A methionine on a loop of the HTH-type transcriptional regulator YwnA marks this binding site, together with a phenylalanine and a tyrosine from the preceding helix. Polar and charged residues make up much of the rest.

Target sequence: MRLNTKYSIALHCLVFLAEYGDQMKVTSEVLARSTGCNPVIIRNILGALQRENFVTIARGVGGAHLNTDPKKLTVWQVYQAVEPEGLEHFMNLHPHPSGKCPVGRRIAEVLSHPYQQIEEAIQQTMENITLQQLLDCYHDNDDIHFDYEPDKDELES

The starting design is an 86-residue minibinder: SEEEKKAQKLIKLFEDFVLLIKDEFYSKPPQFSKEESIEVVENGLKAYNEYIEKNKDKLSEEKREELKELFKKKAEELIEEIKNYQ

Co-folded model of the target and the binder:
């Protein structure tokens, strides 16, 4: 089980747009340089965000703009925009419990409710975190230390 | 002090903005024209001056004016650099 990084990249883009979007034209190339991601990935994420009306994207080289109140946009909403399956199958059963064992015959039902509780807790936590809270955190925190920037080949994986 | 700590964070935010504009202006291919870059610097100066005033409950009037003068100086220096770029 792994969370992918699309939502992380989406949140990075939204923080960038909220901080700089009123002052400059923010293109997929600008965001690609900031995120360390391929511009194609950035354009796909911006498309998903635009479909939900969280951003607007001018045609051509006009750039992207935040189209929502940062105090109202939640991490959950962003996650859903870029992760179409949501938390479906986040907590998975092992594939072949034995039907010959009474534990094997029951384990799916036994774990169903606990797994649902875990998924609901994740969703509720994400629903309580707003883009404005991320911006406030960005404003309040110092840089982390970098010894070097990652190689582009390391970032393409 | 809490005031000095807040002031340093605002300075860092504006310095980060200045560095971002420079990186995009000097990038290859450049992301902004000379004229666009100057406009961005001017817009940013206004935006960060407004942000300084939004922090008046944490910053004395003397400190807020000090920060505005510092940011104005940094903006003017960057604009002159951009204007002189061949």
């Amino acid at each position: 089980m792994r969370l992918n990084t699309k939502y992380s990249i989406a949140l990075h883009c939204l923080v960038f747009l909220a901080e700089y979007g009123d002052q400059m034209k923010v293109t997929s190339e600008v965001l690609a340089r900031s995120t360390g991601c391929n511009p194609v990935i950035i354009r796909n994420i911006l498309g998903a965000l635009q479909r939900e009306n969280f951003v607007t994207i001018a045609r051509g080289v006009g750039g992207a703009h935040l189209n929502t109140d940062p105090k109202k946009l939640t991490v959950w909403q962003v996650y859903q925009a870029v992760e179409p399956e949501g938390l479906e199958h986040f907590m998975n059963l092992h594939p072949h419990p034995s039907g010959k064992c009474p534990v094997g015959r029951r384990i799916a039902e036994v774990l169903s409710h606990p797994y649902q509780q875990i998924e609901e807790a994740i969703q509720q936590t994400m629903e309580n975190i707003t883009l404005q809270q991320l911006l406030d955190c960005y404003h309040d925190n110092d840089d982390i230390h970098f010894d070097y920037e990652p190689d582009k080949d390391e970032l393409e994986s | 002090s809490e005031e000095e700590k807040k002031a340093q964070k605002l300075i860092k935010l504006f310095e980060d903005f200045v560095l971002l504009i420079k990186d995009e202006f000097y990038s290859k291919p450049p992301q902004f024209s000379k004229e666009e870059s100057i406009e961005v610097v001017e817009n940013g100066l206004k935006a960060y001056n407004e942000y300084i005033e939004k922090n008046k409950d944490k910053l004395s009037e003397e400190k807020r004016e000090e920060l505005k003068e510092l940011f104005k100086k940094k903006a003017e220096e960057l604009i002159e650099e951009i204007k002189n770029y061949q």

It meets the target through helix 1, helix 2 and the loop between them. All structures and binding effects here are computed, and however reasonable they look, none has been measured. Each variant mutates the incumbent, the best binder so far, and is compared with it.

## Variant 1

Phe32Ile with Asn43Ile is predicted to impair binding severely. In the incumbent, loop residue Phe32 rests against target Met24 and Lys25, while Asn43 in helix 2 meets target Gln23. The variant has no reliable docked arrangement, and the two mutations' effects cannot be separated.

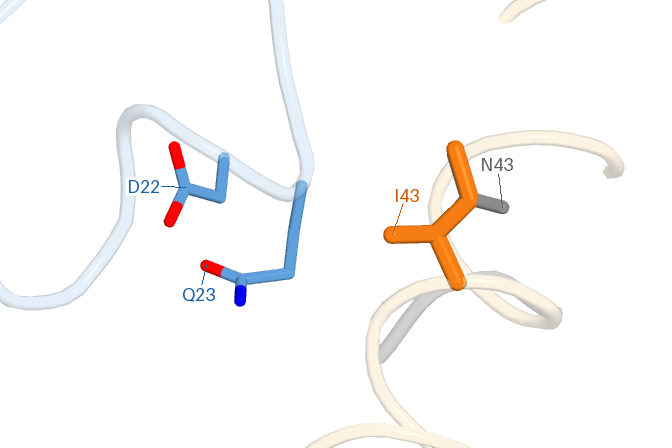
Asn43Ile, overlaid on the incumbent's pose near target Asp22 and Gln23, with the old side chain gray, the new one orange and target residues blue. In every panel, a dashed line is a polar contact in that particular model; the discussion ignores those that don't recur across predictions.

## Variant 2

Lys12Asn with Tyr51Arg is predicted to improve binding. In helix 2, Arg51 keeps the tyrosine's hydrogen bond to target His139 and adds a salt bridge to target Glu19. In helix 1, Asn12 gives up a salt bridge to target Asp143.

Elsewhere, binder Lys9 gains a salt bridge to target Asp140, and contacts with target Lys25 lapse. The arginine's charge pair plausibly helps, though it is not tested alone. Both mutations are carried forward.

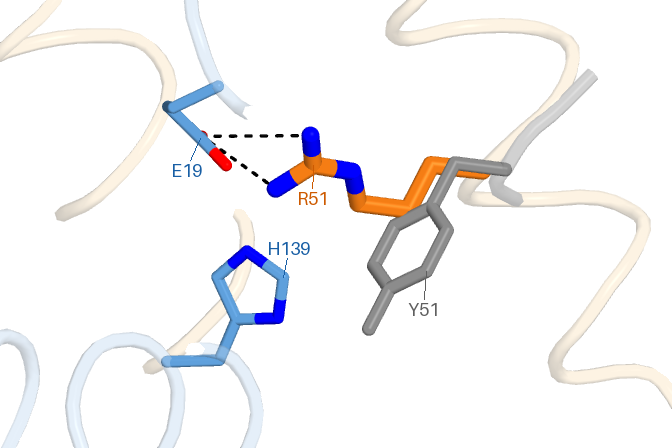
Tyr51Arg beside target Glu19 and His139.

## Variant 3

With Gln8His, predicted binding is essentially unchanged. Neither side chain at this helix 1 position makes a lasting contact with the target, which probably explains the indifference. Gln8 stays.

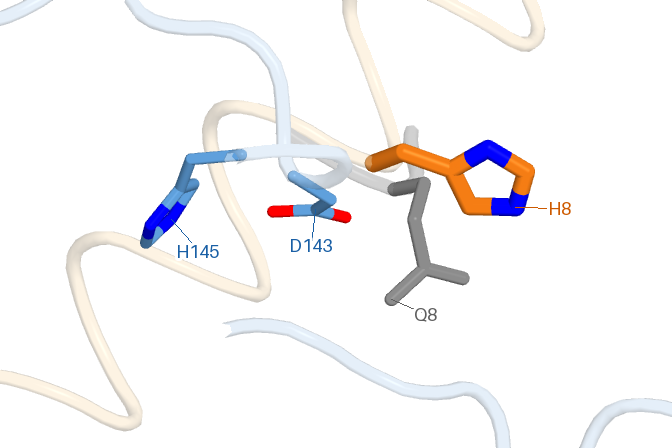
Gln8His with target Asp143 and His145.

## Variant 4

Glu24Pro ranks far worse. The glutamate in helix 1 lies against target Val30 and pairs with target Arg33. Proline does neither, and binder Gln31 also parts from Val30. Lacking a backbone amide hydrogen, proline may distort the helix and the loop beyond it.

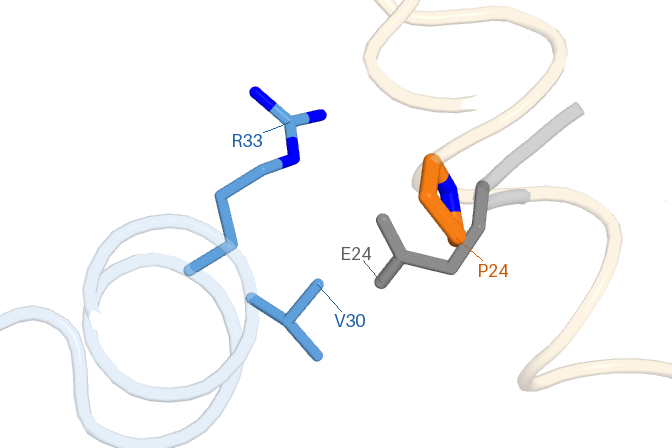
Glu24Pro beside target Val30 and Arg33.

## Variant 5

Val40Leu is computed to be strongly unfavorable. Val40, in helix 2, fits against target Gln23 and Met24, and with leucine the binder cannot be placed with confidence. Both side chains are hydrophobic, so the likely problem is leucine's longer reach in a tight space.

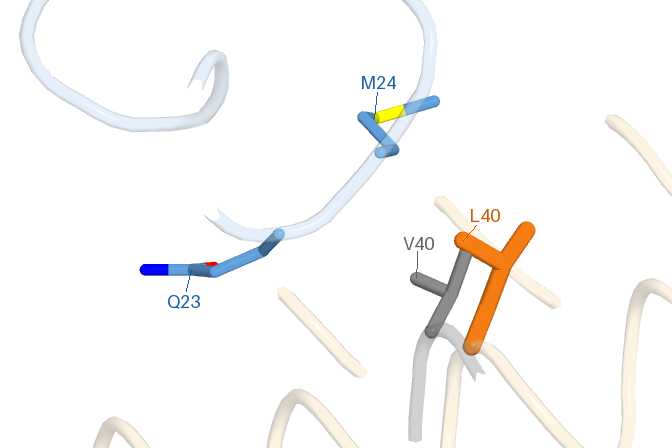
Val40Leu with target Gln23 and Met24.

## Variant 6

Arg51Glu reduces predicted binding. The salt bridge to target Glu19 and the hydrogen bond to target His139 both go, leaving only a glancing contact with the histidine. An acid is presumably a poor neighbor for Glu19, and the incumbent keeps its arginine.

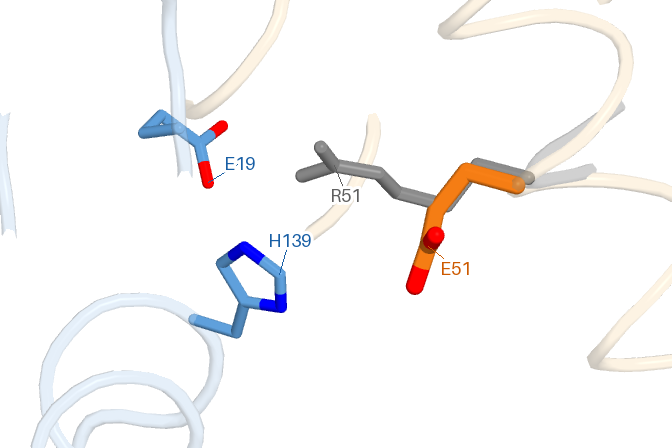
Arg51Glu near target Glu19 and His139.

## Variant 7

Glu36Pro is predicted to be harmless, but is not adopted. Glu36 no longer pairs with target Lys25 in the incumbent, and proline makes no persistent contact either. The position lies near the start of helix 2, where proline is generally easier to accommodate.

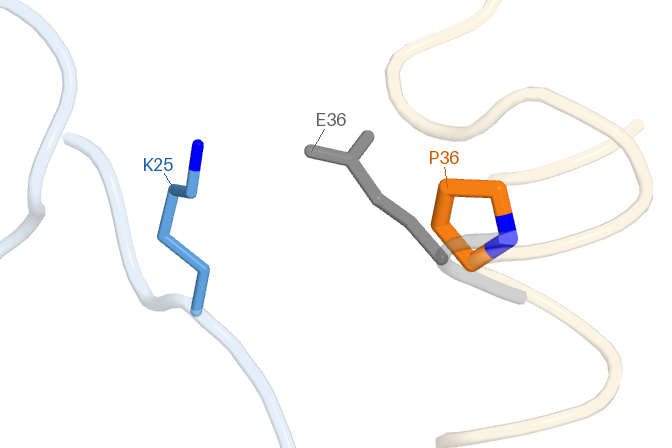
Glu36Pro with target Lys25.

## Variant 8

Asp23His with Glu24Ala ranks about level with the incumbent. These helix 1 neighbors lose their contacts with target Arg33 and Val30. Meanwhile, binder His23 and Leu19 meet target Pro150, binder Glu15 hydrogen-bonds to target His145, and binder Lys22 pairs with target Glu149. The new contacts near the target's C-terminus may offset the losses. Neither mutation is kept.

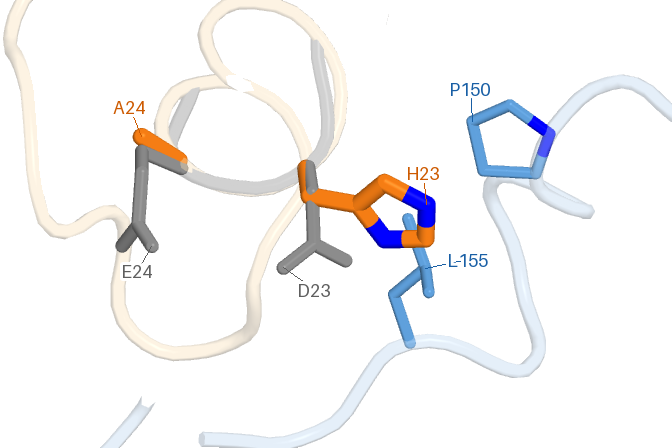
Asp23His and Glu24Ala near target Pro150 and Leu155, with the incumbent overlaid on the new pose.

## Variant 9

Leu20Glu with Arg51Tyr is predicted to be very harmful. Leu20 in helix 1 normally nestles among target Phe16, Tyr20 and Met24, while Arg51 pairs with target Glu19. No trustworthy complex emerges. Since the starting design docks with Tyr51, a charge in the hydrophobic patch is the likelier main cause.

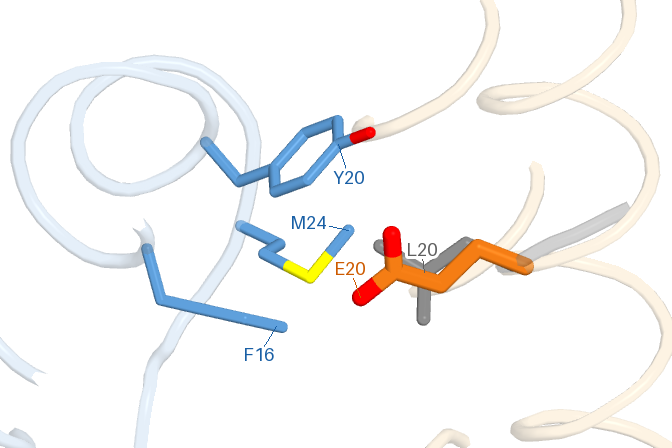
Leu20Glu, overlaid on the incumbent's pose, with target Phe16, Tyr20 and Met24.

## Variant 10

Phe17Pro with Glu24Lys sharply reduces predicted binding, and the binder's placement becomes uncertain. Proline removes a ring that lies against target Tyr20 and may break helix 1, while lysine puts a positive charge where glutamate pairs with target Arg33. Either could contribute.

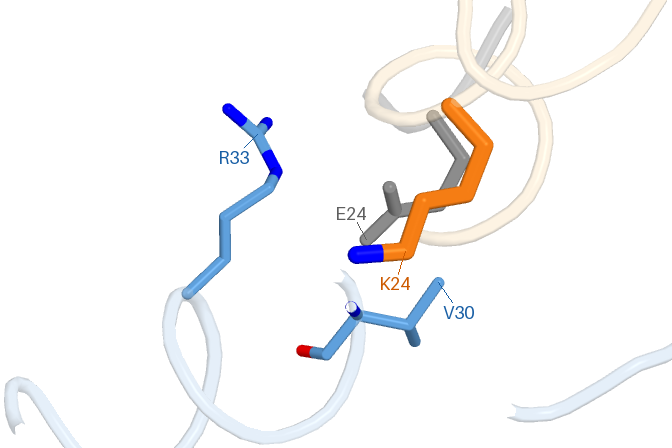
Glu24Lys, overlaid on the incumbent's pose, beside target Val30 and Arg33.

## Variant 11

Glu24Phe is computed to be favorable. The salt bridge to target Arg33 is lost, but the ring contacts target Phe16 and Met24 as well as Val30 and Arg33. Binder Asn43 gains a hydrogen bond to the backbone of target Gln23, while binder Gln31 leaves Val30. Broader nonpolar contact appears to outweigh the lost charge pair, and Phe24 joins the incumbent.

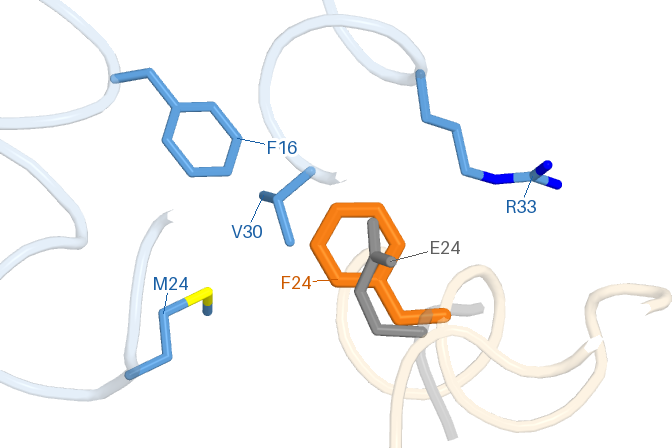
Glu24Phe among target Phe16, Met24, Val30 and Arg33.

## Variant 12

Lys9Arg with Asn43Arg leaves predicted binding about the same. Arg9 in helix 1 still touches target Asp140, without the salt bridge. Arg43 still touches target Gln23, without the backbone hydrogen bond. Those polar bonds may be dispensable or compensated, and the incumbent stands.

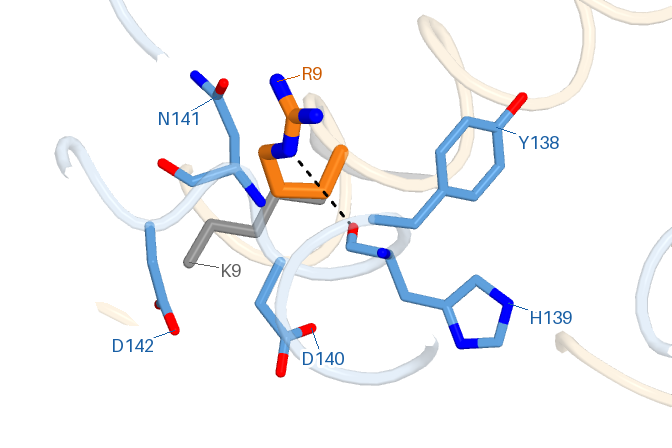
Lys9Arg beside the target stretch from Tyr138 to Asp142.

## Variant 13

Leu20Trp with Gly44Thr ranks much worse. Trp20 contacts target Phe16 and Met24, where leucine contacts Phe16 and Tyr20, and Thr44 in helix 2 only grazes target Tyr20 and Gln23. Binder Phe24 loses its hold on target Phe16 and Met24, and contacts around target Asp140 rearrange. The bulky indole may crowd out Phe24, although the threonine could share the blame.

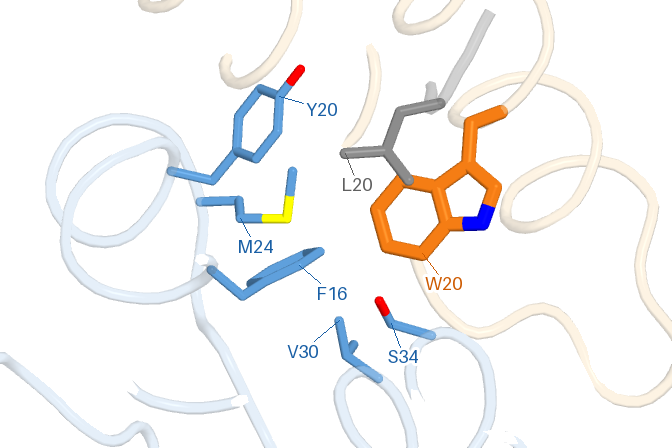
Leu20Trp with target Phe16, Tyr20, Met24, Val30 and Ser34.

## Variant 14

Leu20Glu with Arg51Tyr, now made alongside Phe24, is again predicted to impair binding greatly. The binder docks differently: Glu20 leaves target Phe16 and Tyr20 for Asn38 and Ile41, and Tyr51 meets target Leu155. The move suggests that the original site cannot accommodate this pair, even with the added ring.

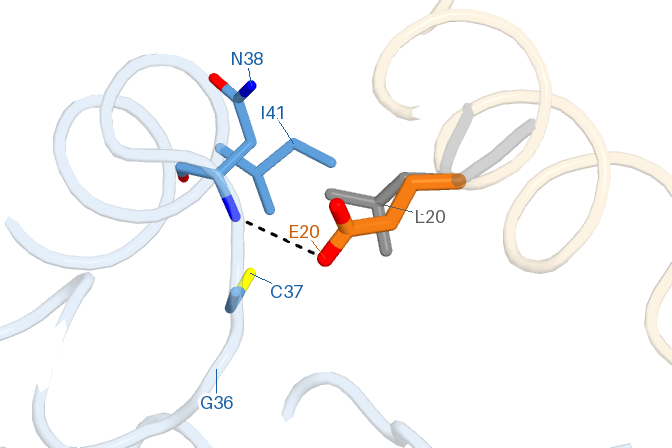
Leu20Glu near target Asn38 and Ile41, with the incumbent overlaid on the new pose.

## Variant 15

Phe17Asp with Asp23Asn is computed to be highly unfavorable. In the incumbent, Phe17 leans on target Tyr20 and Asp23 forms a salt bridge with target Arg33. The variant yields no dependable pose, so lost aromatic contact and lost charge pairing both remain possible causes.

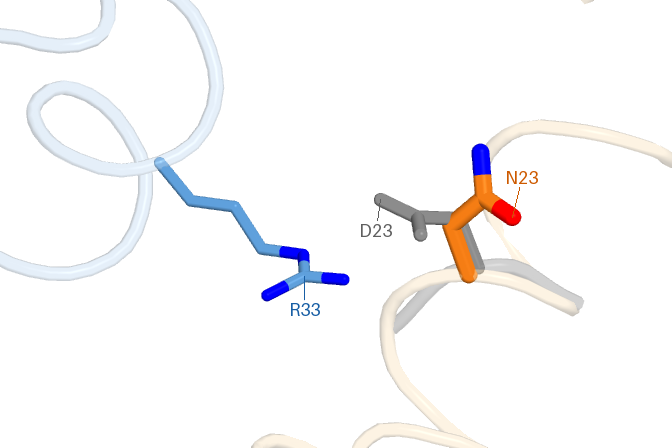
Asp23Asn, overlaid on the incumbent's pose, next to target Arg33.

## Variant 16

With Phe17Pro and Arg51Glu, predicted binding is greatly reduced. The mutations remove the side chains that engage target Tyr20, Glu19 and His139, and no credible docking remains. Arg51Glu is already unfavorable alone, and a proline within helix 1 probably adds to the damage.

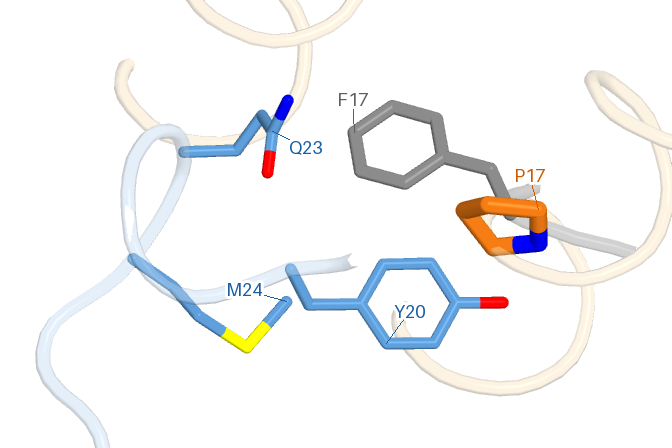
Phe17Pro, overlaid on the incumbent's pose, with target Tyr20, Gln23 and Met24.

## Variant 17

Phe24Gln with Tyr48Arg is predicted to be helpful. In helix 2, Tyr48 only brushes target Glu19 and Tyr20, whereas Arg48 forms a salt bridge with Glu19 and a hydrogen bond with target Gln23. Of the phenylalanine's partners, Gln24 retains only target Val30.

The pose shifts, bringing binder Ser27, Gln31 and Arg51 against target Arg33, Val30 and His139, respectively, while binder Asn43 loses its hydrogen bond. The new polar bonds may outweigh the lost ring, but neither mutation is tested alone. Both are kept.

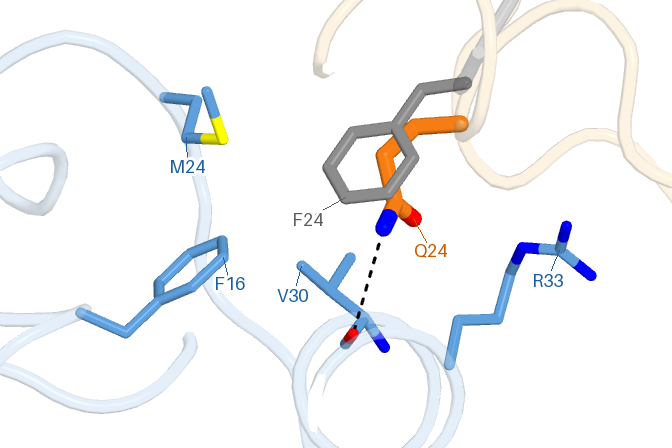
Phe24Gln with target Phe16, Met24, Val30 and Arg33.

## The resulting design

Variant 17 is the best design overall: SEEEKKAQKLINLFEDFVLLIKDQFYSKPPQFSKEESIEVVENGLKARNERIEKNKDKLSEEKREELKELFKKKAEELIEEIKNYQ

It differs from the start by Lys12Asn, Glu24Gln, Tyr48Arg and Tyr51Arg, ranks far better, and has a confidently predicted interface.

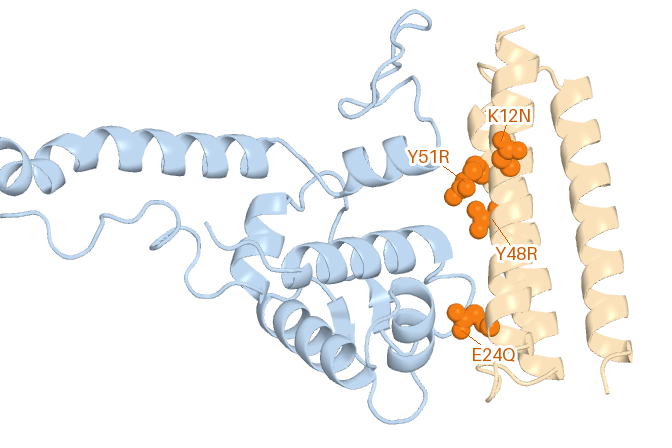
The final complex, with the target pale blue, the binder pale orange and side chains that differ from the start as orange spheres.

## What this target wants

The predictions favor a closely fitted hydrophobic center. Binder Leu20 lies on target Phe16, Tyr20 and Met24, Phe17 on target Tyr20, and Phe32 and Val40 on target Met24. Valine is strongly preferred to leucine at position 40, while evidence for the other three comes from paired mutations.

Around that center, they favor complementary charges, notably arginines at binder positions 48 and 51 facing target Glu19. Binder Asp23 and Lys9 pair with target Arg33 and Asp140, though both seem replaceable. Binder position 24 needs no charge: phenylalanine ranks above glutamate, and glutamine serves alongside Arg48.

The predictions disfavor proline within helix 1, extra bulk or acidic side chains in the hydrophobic center, and a negative charge facing target Glu19.